How a nanobody sits on the YieP DNA-binding domain, and what its side chains do there

The target is the HTH gntR-type domain of YieP, an uncharacterized transcriptional regulator from Escherichia coli. Domains of this family typically bind DNA.

Target sequence: KNLSYVLAEKLAQRILKGEYEPGTILPGEIELGEQFGVSRTAVREAVKTLTAKGMVLPRPRIGTRVMPQ

The binder is a nanobody, a single antibody domain, numbered here straight along its chain.

Starting design: QVQLQESGGGLVQAGGSLRLSCAASGSISGRNLMGWYRQAPGKQRELVAAISSSGVPNYANSVKGRFTISRDNAANTVYLQMNSLKPEDTAVYYCNVLDFESDDSYEEYWGQGTQVTVSS

Predicted complex (target, then binder):
């Protein structure tokens, strides 16, 4: 069982339920790590998975934007 | 093997309060996320609130300001104080634990659920 994939799944569900509005910026790696009790590296890998699925868009110097579903 | 024992559900009038508890038996690592999901008839299970082993909570938007999650790490027990209950909060509430056994692995545990019914 891959920890970064379960984290990605949990974040994806929050996006789909509207807990993070499309067009907004996700909490940063430190904040998400604290909320889930995981490392910043695990959060980064989870965000990478969501990016590959088109659910978020990382933008340099701005943050990771939630995409419309 | 971890088992989750929920308690505190029941019938309450709108505006009332309930406190849910979930005790985890067995061995859980020091890195875990405890929380509550709920499922109303005909709807998908949704997150209500979660709290990490470091004590940082997070909440679904629909319950912010009304529900408070807390935990007792020594007892491996998570609590949900539900105030200002609305009929929309009616659901089966499930305890959930994500135990992060290592940087690469996890186990997920679910309780059997406890019914919360909020009448008008």

How does this starting design sit? Its CDR3 lies along the beginning of the target: binder F100 packs on target L3 and V38, Y106 covers K1, N2 and V6, and two acids, E107 and E108, form salt bridges with K1 and K10. CDR1 gives L33, which rests on target F36. CDR2 works around the helix carrying E34 and Q35: S52 hydrogen-bonds to the backbone of E34, V56 packs on E34 and Q35, and N58 reaches R14 and Q35. From the framework, Y37 and Q44 hydrogen-bond to K10 and K17, while N61 meets E19. Structures and outcomes alike are computed, not measured, so whether any of these designs really binds is unknown.

What happens when Y106 in CDR3 loses its hydroxyl, through Y106F? The mutant is a poorer predicted binder than the parent sequence, which stays as it is. The ring still packs on target K1, N2 and V6, and now on L3 too, but the neighboring E107 loses its salt bridge with K1. The missing hydroxyl makes the side chain less polar, and that probably suits this charged edge of the target less well.

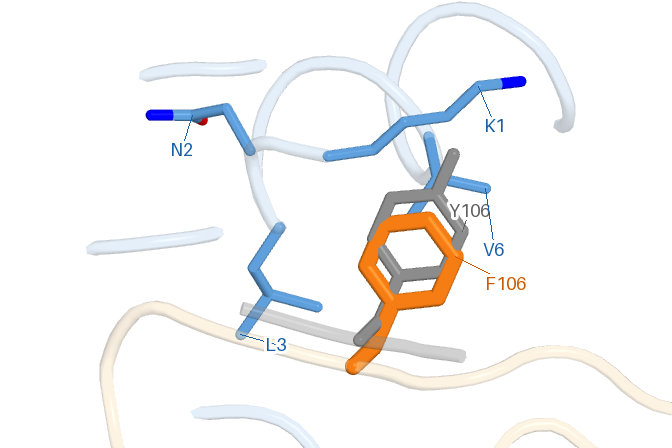
Close-up of Y106F with target residues K1, N2, L3 and V6; the old side chain is gray, the new one orange and the target blue. Dashes in these pictures mark polar contacts in a single prediction; some don't hold up in repeat predictions, and the text doesn't count them.

Next, CDR2. S54 is a small polar residue only grazing target E34. What does a long, positive side chain do there, in S54K? This mutation is expected to enhance affinity, and K54 joins the parent sequence. Curiously, K54 makes no lasting contact with the target in the model. A positive charge near the acid of E34 may help through general attraction, but the contacts alone don't show it.

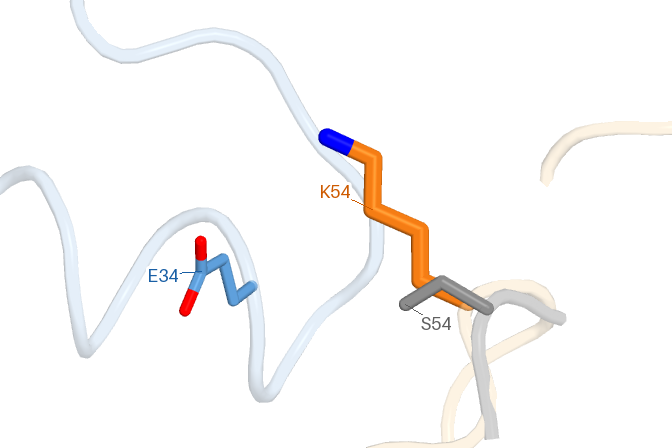
Close-up of S54K with target residue E34.

Does Y106F behave differently now that K54 is in place? It is again expected to reduce affinity, and Y106 stays. This time the phenylalanine packs on the same three target residues as the tyrosine did, K1, N2 and V6. With packing unchanged, the lost hydroxyl is the likeliest cause, though no contact in the model shows what it was doing.

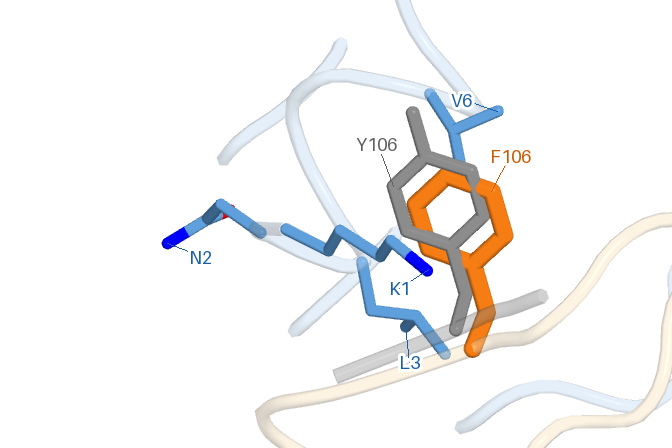
Close-up of Y106F, on the sequence carrying K54, with target residues K1, N2, L3 and V6.

Now two CDR3 mutations arrive together: F100V, which trims a large aromatic, and S105D, which adds an acid beside target K1. How does the pair fare? It is a better predicted binder, and both V100 and D105 are carried forward. V100 keeps its packing on L3 but gives up V38. D105, where the serine had only brushed K1, hydrogen-bonds to the backbone of K1. Nearby, D103 gains a hydrogen bond to S39, and Y106 now packs on L3 as well. An acid next to a lysine is plausible chemistry, but this round cannot say which mutation matters more.

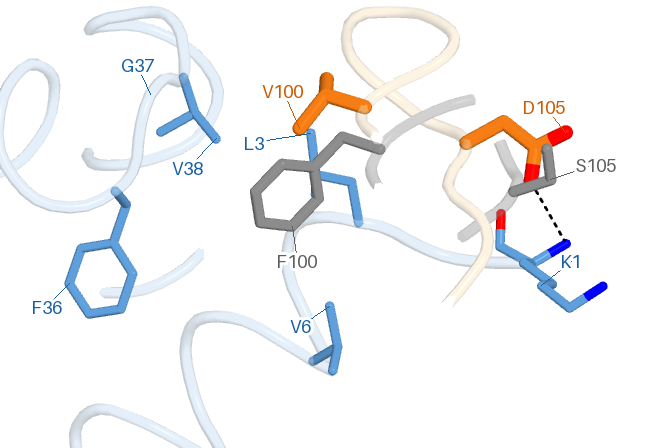
Close-up of F100V and S105D with target residues K1, L3, V6, F36, G37 and V38.

What if L33 in CDR1 becomes the more flexible methionine while D104 in CDR3 loses its charge, in L33M with D104S? The double mutant is a poorer predicted binder, so L33 and D104 remain. M33 still packs on target F36, and S104 even gains a backbone-to-backbone hydrogen bond with L3, where D104 had made only light contact. Against that, D103 loses its hydrogen bond to S39. Less negative charge near K1 may contribute, but the two mutations cannot be separated here.

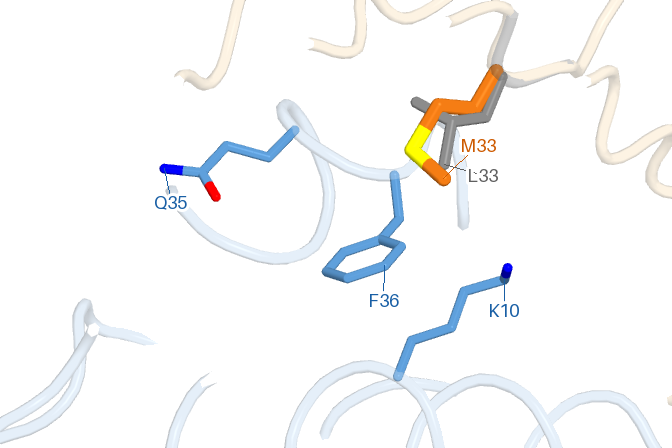
Close-up of L33M with target residues K10, Q35 and F36.

S52 in CDR2 holds the backbone of target E34 with its side chain. What does S52G, which removes that side chain, do? It is a much poorer predicted binder, and S52 stays. Glycine has no side chain with which to make the hydrogen bond, and the model doesn't settle on a clear placement for the residue. The lost bond is the simplest explanation.

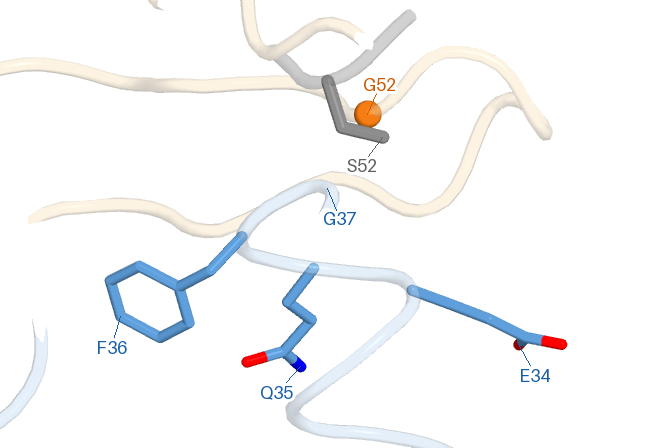
Close-up of S52G with target residues E34, Q35, F36 and G37.

Back to L33, alone this time. Isoleucine has the same atoms as leucine, with the branch moved closer to the backbone. Does L33I matter? It is expected to reduce affinity strongly, and the parent sequence keeps L33. The leucine packs on target F36, whereas the isoleucine has no reliable position in the model. The likely reason is shape: this spot seems to notice where the branch sits, not just how greasy the residue is.

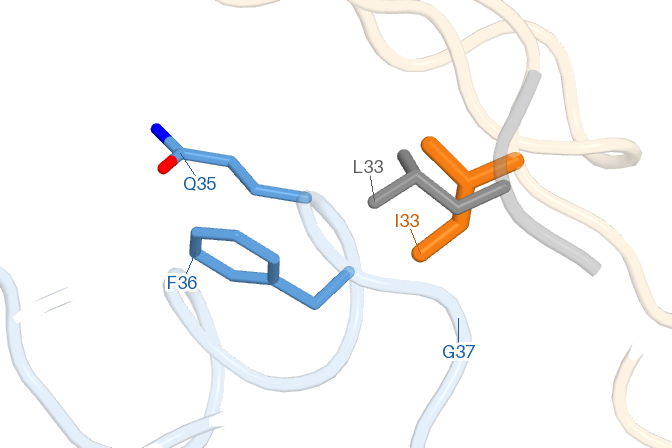
Close-up of L33I with target residues Q35, F36 and G37.

E101 in CDR3 has no lasting contact with the target. What follows from swapping its charge for a greasy side chain, in E101I? The mutant is a better predicted binder, and I101 enters the parent sequence. I101 doesn't settle against the target either; the one new contact is elsewhere, where N61 hydrogen-bonds to the backbone of G18. The contacts hardly explain the gain. One possibility is that removing an acid eases repulsion within a loop crowded with them.

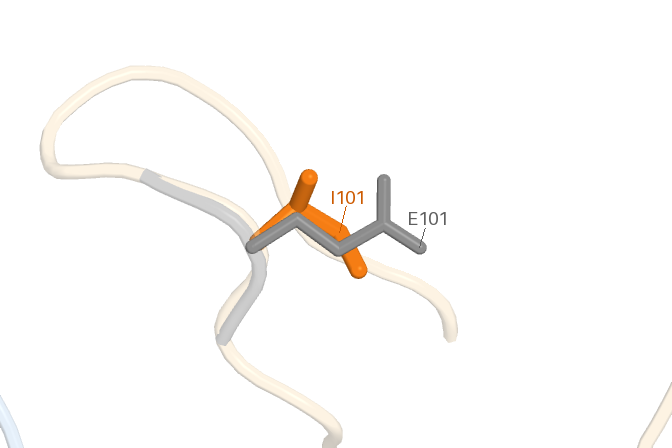
Close-up of E101I, with no target residue close enough to be drawn.

D105 now hydrogen-bonds to the backbone of target K1. If the charge is kept and the side chain made one carbon longer, in D105E, what changes? The result is a poorer predicted binder, and D105 stays. E105 only skims K1 and L3 and no longer makes the hydrogen bond. N58 also gives up its packing on R14, N61 its bond to G18, and E107 its packing on K1. Charge alone is apparently not enough; length seems to matter too.

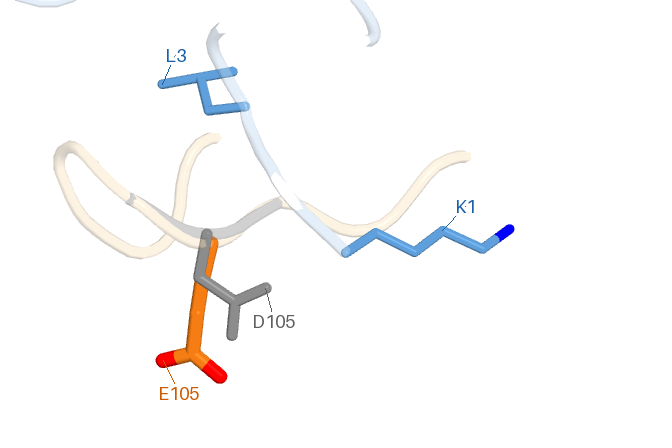
Close-up of D105E with target residues K1 and L3.

Suppose S52 grows into asparagine and V100 into isoleucine, in S52N with V100I. Does the larger pair fill the interface better? It is expected to reduce affinity, so neither mutation is kept. N52 still hydrogen-bonds to the backbone of E34, and I100 packs on L3 and V38, which V100 touches only lightly. Yet V56 lets go of E34 and Q35, and N58 of its packing on R14. Added bulk may be disturbing the neighbors, though the round does not show which mutation is responsible.

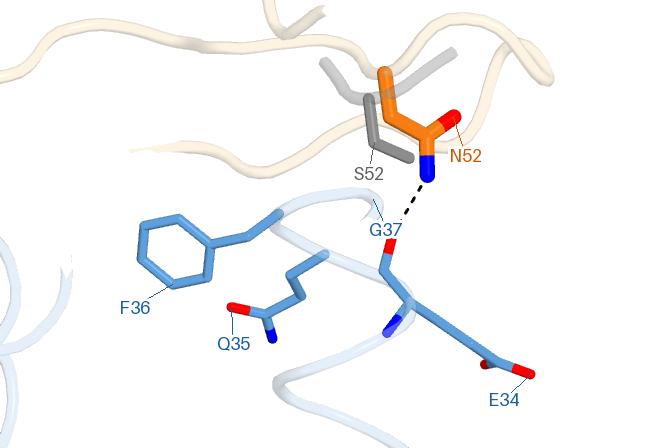
Close-up of S52N with target residues E34, Q35, F36 and G37.

What becomes of the two acids facing target lysines when both are replaced, in E107S with E108W? This is a much poorer predicted binder, and both glutamates remain. The salt bridges to K1 and K10 vanish. W108 packs on K10, and the loop picks up new hydrogen bonds to N2, L3 and K1, while N58 and N61 lose contacts with Q35, R14 and G18. The likely lesson is one of charge: two lysines lose their acidic partners, and the new contacts don't make up for it. The shares of the two mutations stay unknown.

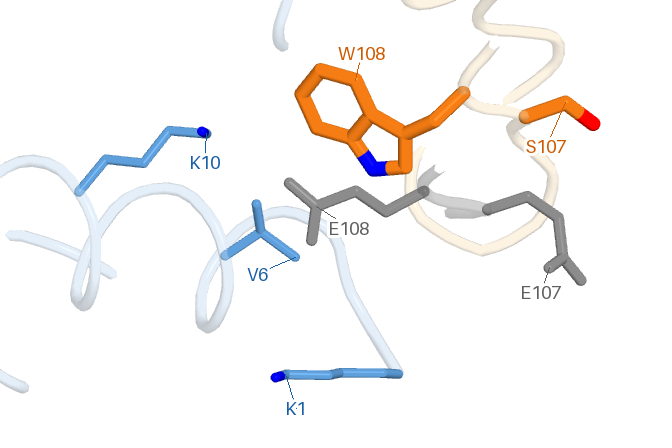
Close-up of E108W and E107S with target residues K1, V6 and K10.

V100 and D105 arrived together. What if both return to the starting residues, in V100F with D105S? The mutant is a much poorer predicted binder, and V100 and D105 stay. F100 packs more widely, on L3, L7 and V38, but S105 no longer bonds to the K1 backbone, and D104 loses its backbone bond to L3. N58 also lets go of R14 and Q35. Extra aromatic packing evidently doesn't compensate, perhaps because the acid beside K1 is gone.

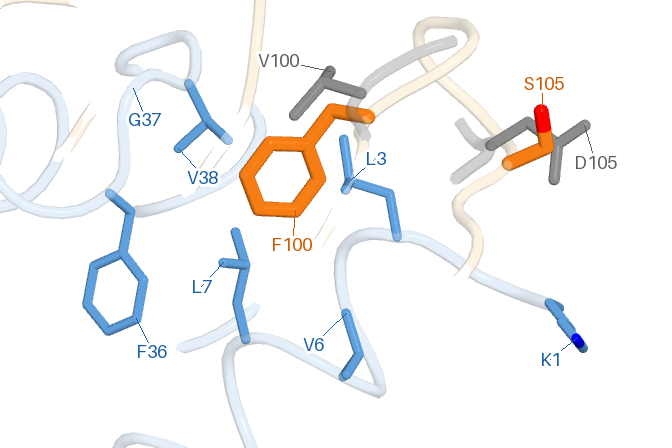
Close-up of V100F and D105S with target residues K1, L3, V6, L7, F36, G37 and V38.

K54 only grazes target E34. Would arginine hold it better, in K54R, when I101E also restores the acid at 101? The pair is expected to reduce affinity strongly, so K54 and I101 stay. R54 does form a salt bridge with E34, while position 101 still has no lasting contact. Lost are the packing of N58 on R14, the bond of N61 to G18 and the backbone bond of D104 to L3. The return of the acid at 101 may be to blame, since its removal was predicted to help, but the round doesn't isolate it.

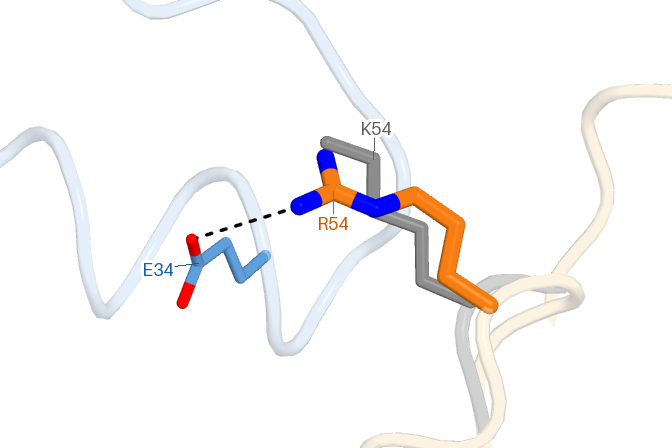
Close-up of K54R with target residue E34.

What if Y106 gives up its ring for the small, rigid proline, in Y106P? This is a much poorer predicted binder, and Y106 stays. The tyrosine packs on K1, N2, L3 and V6; P106 reaches only N2 and L3. Some backbone bonds shift between neighbors, and L47 gains packing on R14, but the loss of the broad aromatic surface is the likely cause.

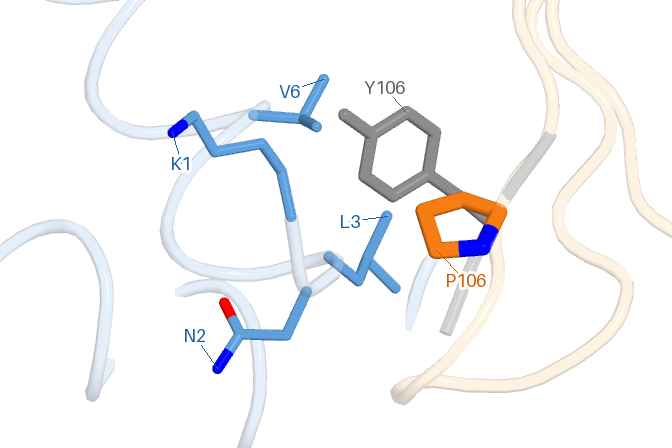
Close-up of Y106P with target residues K1, N2, L3 and V6.

D104 meets target L3 through its backbone. Does its side-chain charge count, when D104N removes it and keeps the size? The mutant is a predicted binder on a par with the parent sequence, which is retained. The backbone bond to L3 survives, as expected if the side chain plays little part in it, although N58 loses its hydrogen bond to Q35.

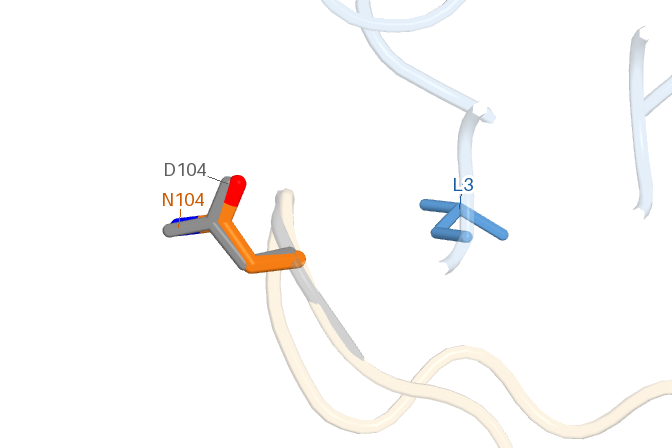
Close-up of D104N with target residue L3.

Y106F comes round once more, now with K54, V100, I101 and D105 all present. Is the hydroxyl still missed? Yes: the mutant is a poorer predicted binder, and Y106 stays. F106 packs on the same four target residues and even gains a hydrogen bond from its backbone to K1, but contacts of N58, N61 and D104 disappear. The lost polar group remains the likeliest reason.

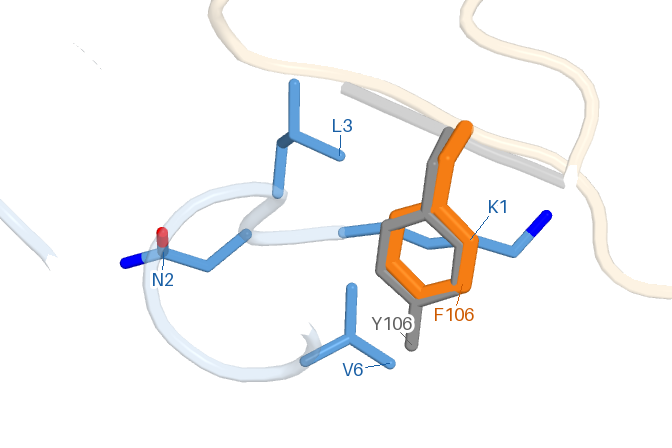
Close-up of Y106F, on the sequence carrying K54, V100, I101 and D105, with target residues K1, N2, L3 and V6.

And S52N on its own, without any change at 100? It too is expected to reduce affinity, and S52 stays. N52 keeps the hydrogen bond to the E34 backbone, and E46 gains packing on K17, but V56 leaves Q35, N58 leaves R14 and N61 loses G18. The larger side chain probably crowds its surroundings.

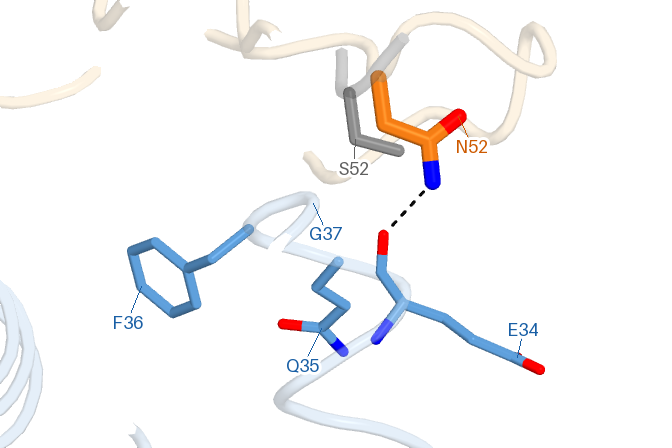
Close-up of S52N with target residues E34, Q35, F36 and G37.

The best design, then, is the starting sequence with S54K, F100V, E101I and S105D, and it is a much better predicted binder than the start.

Final design: QVQLQESGGGLVQAGGSLRLSCAASGSISGRNLMGWYRQAPGKQRELVAAISSKGVPNYANSVKGRFTISRDNAANTVYLQMNSLKPEDTAVYYCNVLDVISDDDYEEYWGQGTQVTVSS

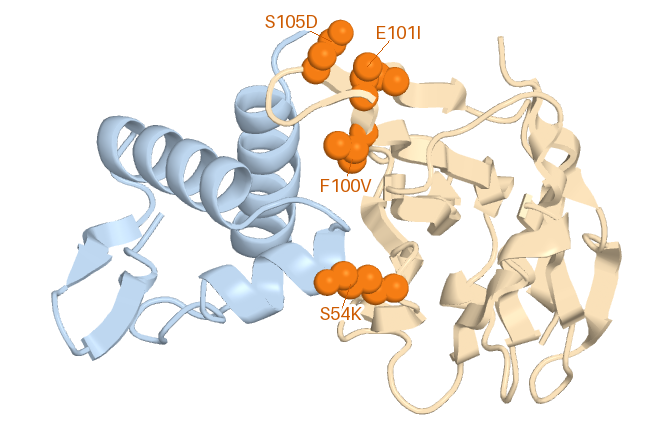
The whole final complex, target pale blue and binder pale orange, with the side chains that differ from the start as orange spheres.

What does this target want from a binder? The predictions favor acids in CDR3 facing its lysines: E107 and E108 for K1 and K10, though these were only replaced together, and D105 at the K1 backbone, where glutamate does worse. They favor tyrosine at 106, whose ring and hydroxyl both seem to count, since phenylalanine falls short in every background tried and proline falls further. They favor leucine at 33 against F36; isoleucine is strongly disfavored, and methionine was tried only alongside another mutation. At 52 they favor a side chain that is small yet able to hydrogen-bond to the E34 backbone: glycine offers too little, asparagine apparently too much. Lysine at 54 is preferred to serine, while arginine remains unresolved. At 101 isoleucine is preferred to glutamate, for reasons the contacts leave open. Valine at 100 belongs to the best design, but its own share is unproven. At 104, aspartate and asparagine serve equally well. What to avoid, on these predictions, is stripping the acids that face the lysines, adding bulk at 52, or trusting one new contact, even a salt bridge, to make up for losses elsewhere.